Biochemist: The site on this Thalassotalea protein, which contains a DUF2845 domain, mixes lysines and an arginine with small and branched hydrophobic residues. How does a binder satisfy those charges while covering the greasy surface between them?

The target is: MKLHAKYALLTAMLSVSSLTMISVAEAAQIKAVRCSGGIAKLKMDKFEVIDRCGTPLDREVISALDERKVERMVYRFSTSESEPLTIFTFEEGKLTLIEKNP

The starting binder, a 94-residue minibinder, is: MSMRERLVEKLKRLLEALDKADDELEEKGLSDRDLDMIVVLAFELIAAARNPGASRSVLRNYVYQIRISFRKFHKRHHNERLEELIDDIYRFMQ

Modelled complex:
Amino acid sequence: MKLHAKYALLTAMLSVSSLTMISVAEAAQIKAVRCSGGIAKLKMDKFEVIDRCGTPLDREVISALDERKVERMVYRFSTSESEPLTIFTFEEGKLTLIEKNP
Amino acid sequence: MSMRERLVEKLKRLLEALDKADDELEEKGLSDRDLDMIVVLAFELIAAARNPGASRSVLRNYVYQIRISFRKFHKRHHNERLEELIDDIYRFMQ
């Protein structure tokens, strides 16, 4: 079943421009999350996120390869350990990705 | 398609319209904390809808909170598309 959907997408290149918009998994991409001191949302400056969300549990600078600075910060916003961690990814000091790590 | 899956699909459409509304404000150099709160609540409601342990009453409470934040936003920035989508979700959850 899944193969037919992908197969039809590949073979029907003529008028699939609107279908390529569907391939964007924006419904799975979190755009804002509640912190202790406010809301963190995509495009927000890193220092504003820290101001609103506090000190992260962990912080890692990832990218020197393409000279673009990429940094990740890990938060726990729930008192329950069964709730997922929140991972913020910053590119050039701007929040570009919010993930929940189960 | 289950009730919860239908709710998630309605919330995905709401999120698309919220993104557009946020883009329109950003073009004017503006932002709105109630609009931001609606986005947060929509994602939390999607997560709750996908959690079998979350009761229908919990889901309805999220919808109620979305309506409260929307009313505040709407007074400042009238938005008929968001009103339609939020009213549809509210009626769906009655």

Structural biologist: It starts with two helices against the target's strands and loops. Helix 1 offers acidic side chains to target Lys31, Lys41 and Lys43. Helix 2 covers target Ala32, Val33 and Ile39 and forms salt bridges to Arg34 and Lys41. All structures here are computed rather than measured, and every verdict on binding is a prediction from a scored model of the interface.

Biochemist: With that design as the reference, what does Ser31 to Gly do in the binder's loop?

Structural biologist: The mutant ranks lower, so the reference stays. Ser31 only grazes target Lys41, yet with glycine the binder cannot be placed reliably. So marginal a contact explains little; the loop may become too flexible.

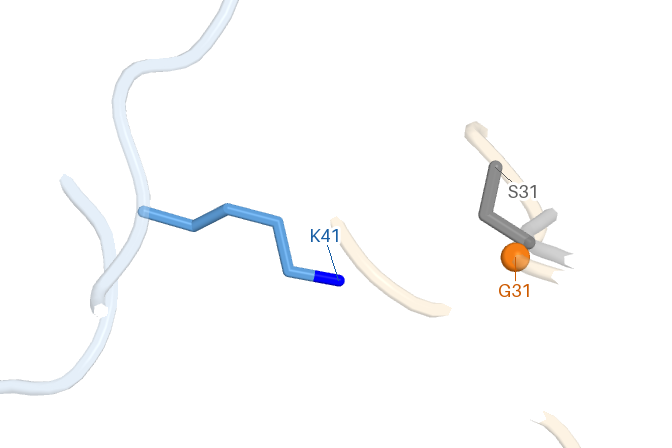
Ser31 to Gly near target Lys41, with the old side chain gray, the new one orange and target residues blue. Here and below, any dashes link polar atoms that lie close in one sampled model; the text goes by what most predictions agree on, which may be fewer bonds.

Biochemist: What about Phe43 to Gly and Arg50 to Ser in helix 2, with Phe73 to Tyr in helix 3?

Structural biologist: This mutant outperforms the reference in silico and replaces it. Phe43 lies against target Gln29, Ile30 and Lys31, and glycine gives that up. Neither of the other positions holds a lasting contact, before or after. Removing the ring might let the helix settle closer, but the contacts don't explain the gain.

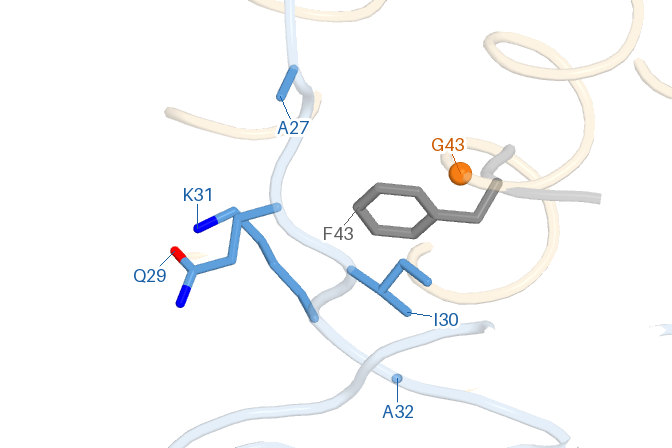
Phe43 to Gly beside target Gln29, Ile30 and Lys31.

Biochemist: And Asp22 to Asn with Leu41 to Pro?

Structural biologist: Predicted binding is far weaker, and both are dropped. No dependable binding mode emerges. Asparagine lacks the charge that pairs Asp22 with target Lys41. Binder Leu41 only brushes target Arg34, but proline probably disrupts helix 2. Either could be responsible.

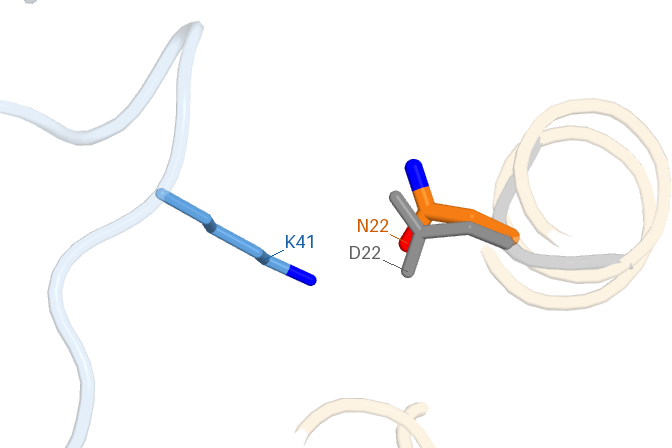
Asp22 to Asn near target Lys41, with the mutant overlaid on the earlier pose.

Biochemist: How do Leu15 to Glu in helix 1 and Val39 to Thr in helix 2 fare?

Structural biologist: The calculation favors them, making this the reference. Leu15 hardly reaches target Lys31, whereas glutamate rests against it, plausibly helped by its opposite charge. Threonine, shaped much like valine, keeps the contacts with target Lys31 and Ala32 while adding a hydroxyl. Their contributions can't be separated.

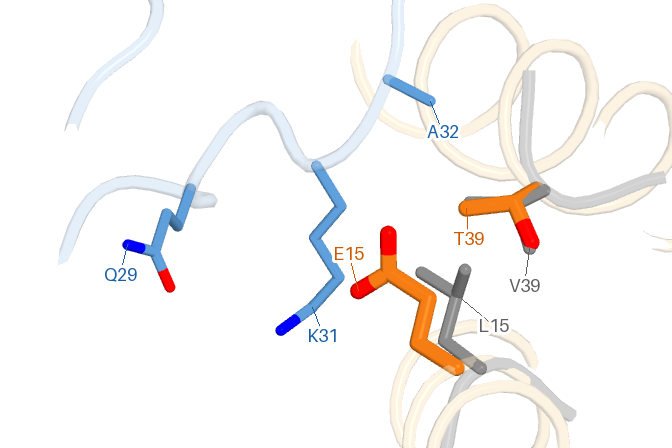
Val39 to Thr and Leu15 to Glu around target Gln29, Lys31 and Ala32.

Biochemist: Take Arg33 to Tyr, Val40 to Ala and Ser50 to Met, all in helix 2.

Structural biologist: The mutant is superior by the score, and all three carry forward. Tyr33 lies on target Ile39, which arginine only skims. Ala40 keeps target Ala32 and Val33 but lets go of Arg34 and Ile39. Met50 reaches target Glu26 and Ala28, where serine has no regular contact. Elsewhere, binder Lys12 gains a hydrogen bond to the backbone of target Gln29, Met37 meets target Arg34, and Ala47 meets target Lys100. Perhaps a smaller residue at 40 lets the whole face seat better.

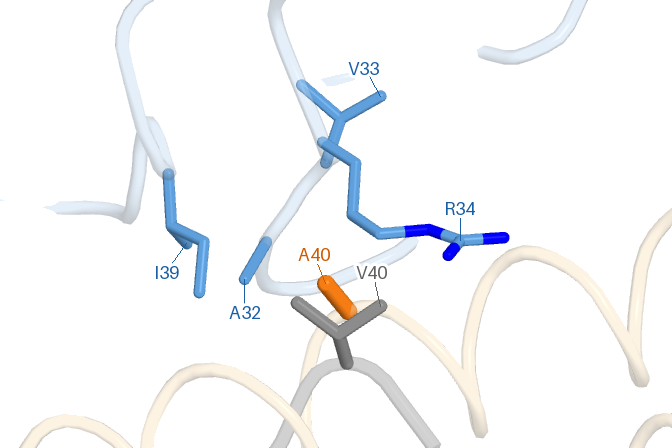
Val40 to Ala facing target Ala32, Val33, Arg34 and Ile39.

Biochemist: What happens with Met37 to Gln alone?

Structural biologist: It underperforms in silico by a wide margin and is discarded. Methionine nestles against target Arg34 and Ile39; glutamine retains only a glancing contact with Ile39. Their lengths are similar, so the likely problem is a polar amide where the surface suits a hydrophobic chain.

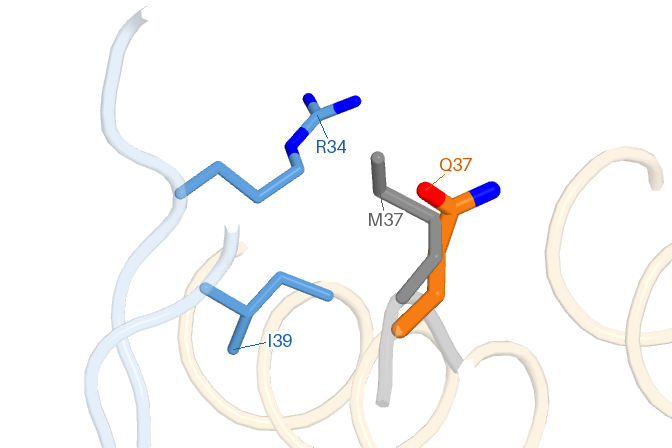
Met37 to Gln beside target Arg34 and Ile39.

Biochemist: Along the same helix, what of Glu44 to Asp, Ala47 to Trp and Met50 to Tyr?

Structural biologist: They rank far lower, leaving the reference unchanged. Asp44 still pairs with target Arg34. Trp47 extends beyond target Lys100 to Pro84 and Pro102, and Tyr50 trades target Glu26 and Ala28 for Ala27. Touching more surface needn't mean fitting better: the rings may crowd this end, or the shorter acid may strain its salt bridge.

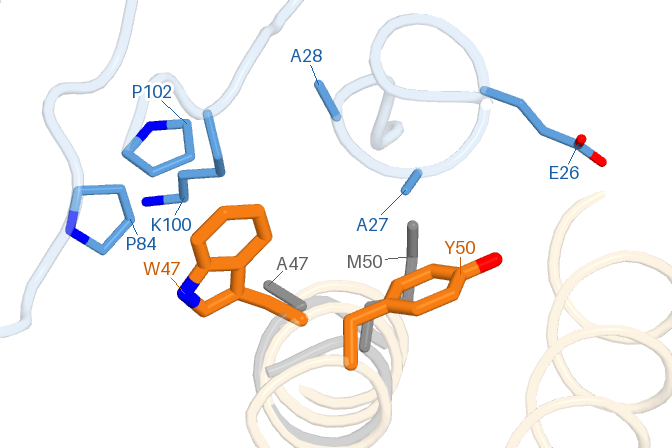
Ala47 to Trp and Met50 to Tyr among target Glu26, Ala27, Ala28, Pro84, Lys100 and Pro102.

Biochemist: And Asp22 to Gly, Ala40 to Val and Glu80 to Asp?

Structural biologist: This mutant is inferior by the score and isn't kept. Glycine forfeits the salt bridge to target Lys41. Val40 regains target Ile39, but binder Lys12, Ala47 and Met50 lose target Gln29, Lys100 and Ala28, respectively. That would fit valine propping the helix away, though the lost charge could also account for the result. Position 80, in helix 4, stays out of contact.

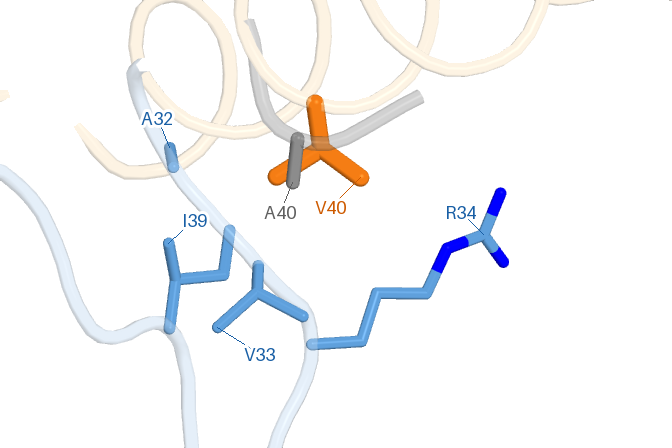
Ala40 to Val facing target Ala32, Val33, Arg34 and Ile39.

Biochemist: How about Lys12 to Ala, Glu16 to Val and Gln65 to Ser?

Structural biologist: The calculation strongly disfavors them, so the reference holds. Ala12 cannot hydrogen-bond to target Gln29 and merely brushes Ala27. Faint contacts from Glu16 to target Lys31 and Gln65 to target Arg34 vanish. The binder shifts, with Ala47 leaving target Lys100 and Met50 leaving target Ala28. Lys12 may be an anchor, though it isn't changed alone here.

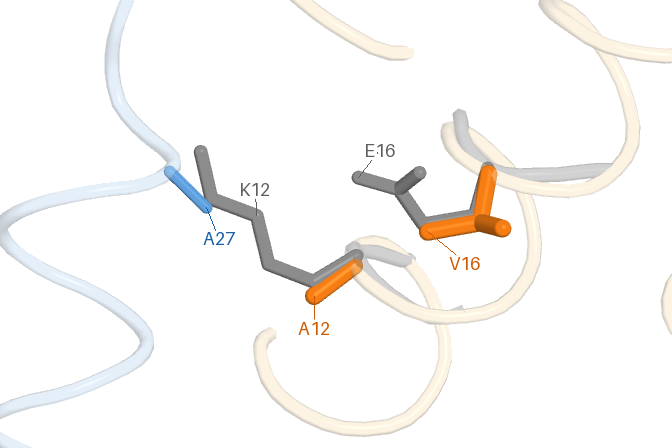
Lys12 to Ala and Glu16 to Val with target Ala27, the old binder superimposed on the new pose.

Biochemist: What does Asp22 to Gln do by itself?

Structural biologist: Predicted binding is weaker, and aspartate stays. The salt bridge with target Lys41 becomes a hydrogen bond from a neutral amide. Glutamine still reaches the lysine, which suggests that the charge matters.

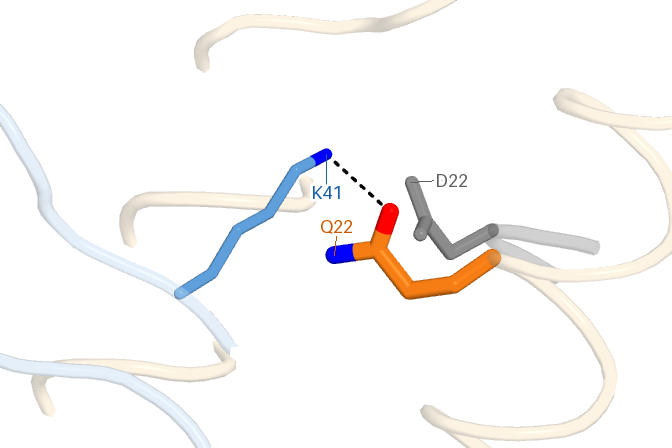
Asp22 to Gln opposite target Lys41.

Biochemist: And Lys12 to Arg?

Structural biologist: Arginine ranks higher and joins the reference. Both side chains hydrogen-bond to the backbone of target Gln29, so no new contact explains the gain. The broad guanidinium group may offer better geometry to the carbonyl.

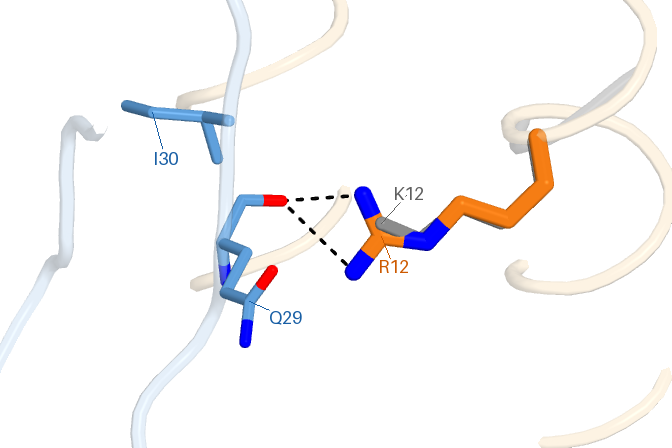
Lys12 to Arg beside target Gln29 and Ile30.

Biochemist: What comes of Glu16 to Asp, Asp23 to Lys and Ala48 to Leu?

Structural biologist: The mutant ranks about level, and the reference is retained. Positions 16 and 48 have no persistent contact in either design. Lys23 abandons the salt bridge that Asp23 makes with target Lys43, so that pair looks dispensable, unless the other edits compensate.

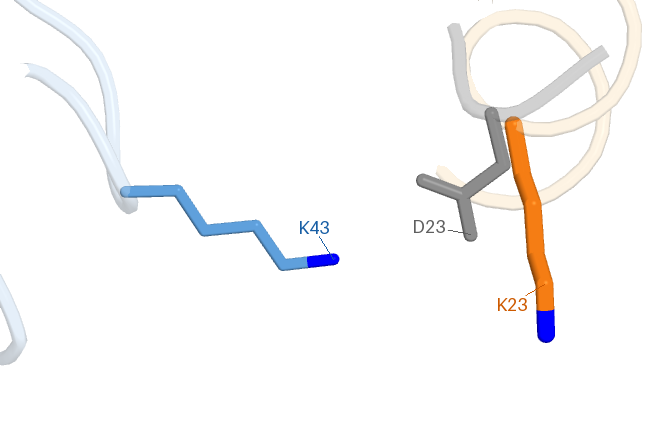
Asp23 to Lys near target Lys43.

Biochemist: Consider Arg13 to Ala with Ala47 to Val.

Structural biologist: Predicted binding is stronger, and both are adopted. Position 13 makes no sustained contact either way. Valine, like alanine, sits against target Lys100 and may cover its aliphatic stem better without tryptophan's bulk. Removing a positive charge could also help against this basic site.

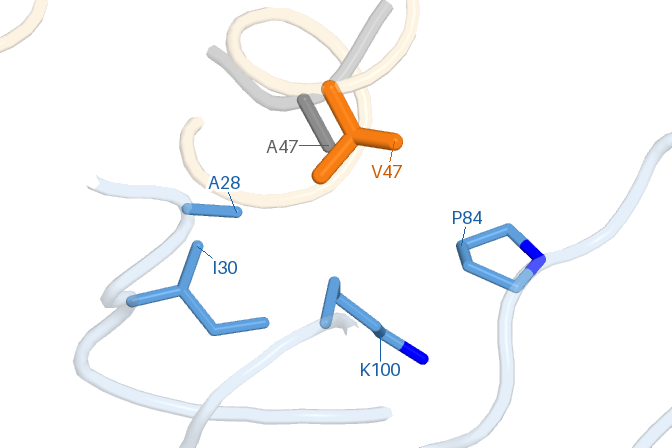
Ala47 to Val amid target Ala28, Ile30, Pro84 and Lys100.

Biochemist: And Arg12 to Asp with Leu41 to Glu?

Structural biologist: The pair underperforms in silico and is set aside. Aspartate cannot donate the hydrogen bond to the backbone of target Gln29, and only grazes target Lys6. Binder position 41 stays at the fringe of target Arg34. The lost bond is the likelier cause.

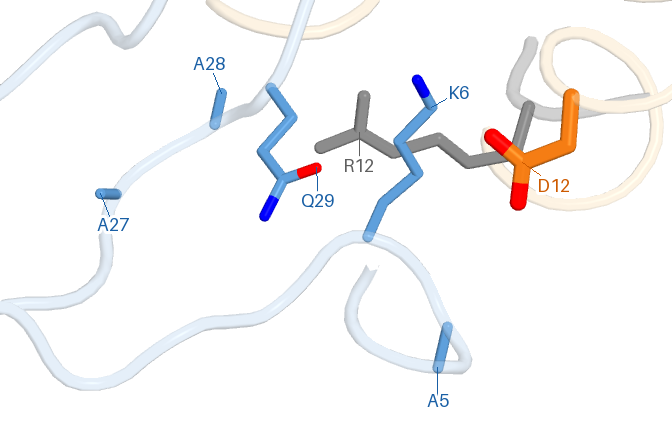
Arg12 to Asp with target Ala5, Lys6, Ala27, Ala28 and Gln29.

Biochemist: What about Glu16 to Met, Asp23 to Glu and Tyr62 to Ile?

Structural biologist: The score is essentially unchanged, so the reference stands. Glu23 preserves the salt bridge to target Lys43. Met16 loses the one Glu16 now makes with target Lys31, and Ile62 loses a slight touch on target Arg34. Binder Asp19 also pairs with Lys31, perhaps making Glu16 redundant.

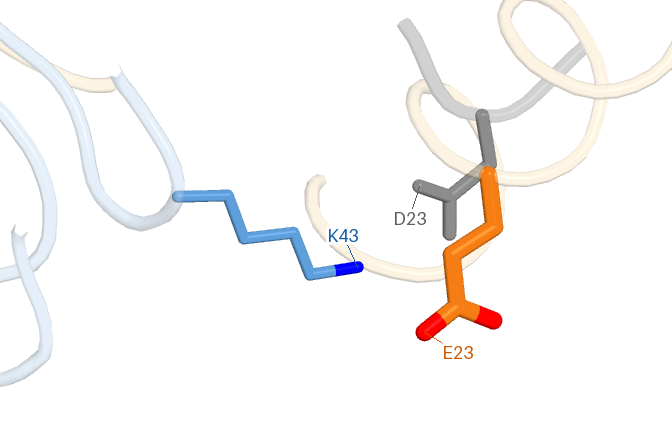
Asp23 to Glu opposite target Lys43.

Biochemist: And Asp19 to Asn, Asp23 to Tyr and Ala40 to Asp?

Structural biologist: This mutant is far inferior by the score and is not retained. The model finds no convincing placement for it. The edits remove the acids paired with target Lys31 and Lys43 and put a charge where Ala40 meets target Ala32 and Val33. Burying a carboxylate there is probably costly, but its share is unknown.

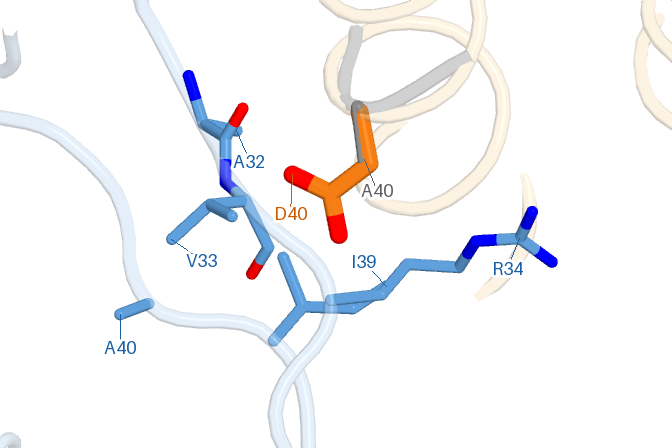
Ala40 to Asp near target Ala32, Val33, Arg34 and Ile39, with the mutant overlaid on the earlier pose.

Biochemist: Which design comes out best overall?

Structural biologist: The reference that gained Ala13 and Val47. It ranks far higher than the start, and its interface is predicted with confidence.

Its sequence is: MSMRERLVEKLRALEEALDKADDELEEKGLSDYDLDMITALAGELIVAAMNPGASRSVLRNYVYQIRISFRKYHKRHHNERLEELIDDIYRFMQ

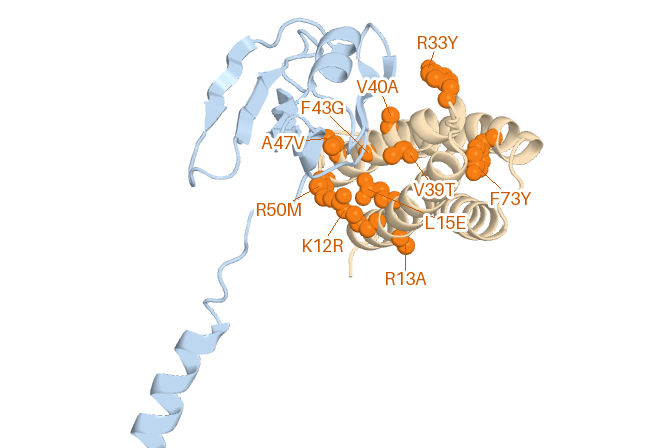
The final complex, with the target pale blue, the binder pale orange and side chains that differ from the start as orange spheres.

Biochemist: So what does this target want from a binder?

Structural biologist: The predictions favor acids around a compact hydrophobic center. Binder Asp22 and Asp36 pair with target Lys41, Asp19 with Lys31, and Glu44 with Arg34, while the bridges from Glu16 and Asp23 seem optional. Position 12 prefers a long hydrogen-bond donor, arginine over lysine, for the backbone of target Gln29. Position 37 suits hydrophobic methionine against target Arg34 and Ile39.

Single edits support the preferences at 12, 22 and 37. From combined edits, the predictions also favor Glu15 and Thr39 beside target Lys31, Tyr33 on Ile39, small Ala40 over Ala32 and Val33, and modest Val47 against Lys100, with glycine at 43. They argue against neutralizing position 22, making 37 polar or putting glycine at 31 and, less certainly, against charge at 40, proline in helix 2 and large rings at 47 and 50.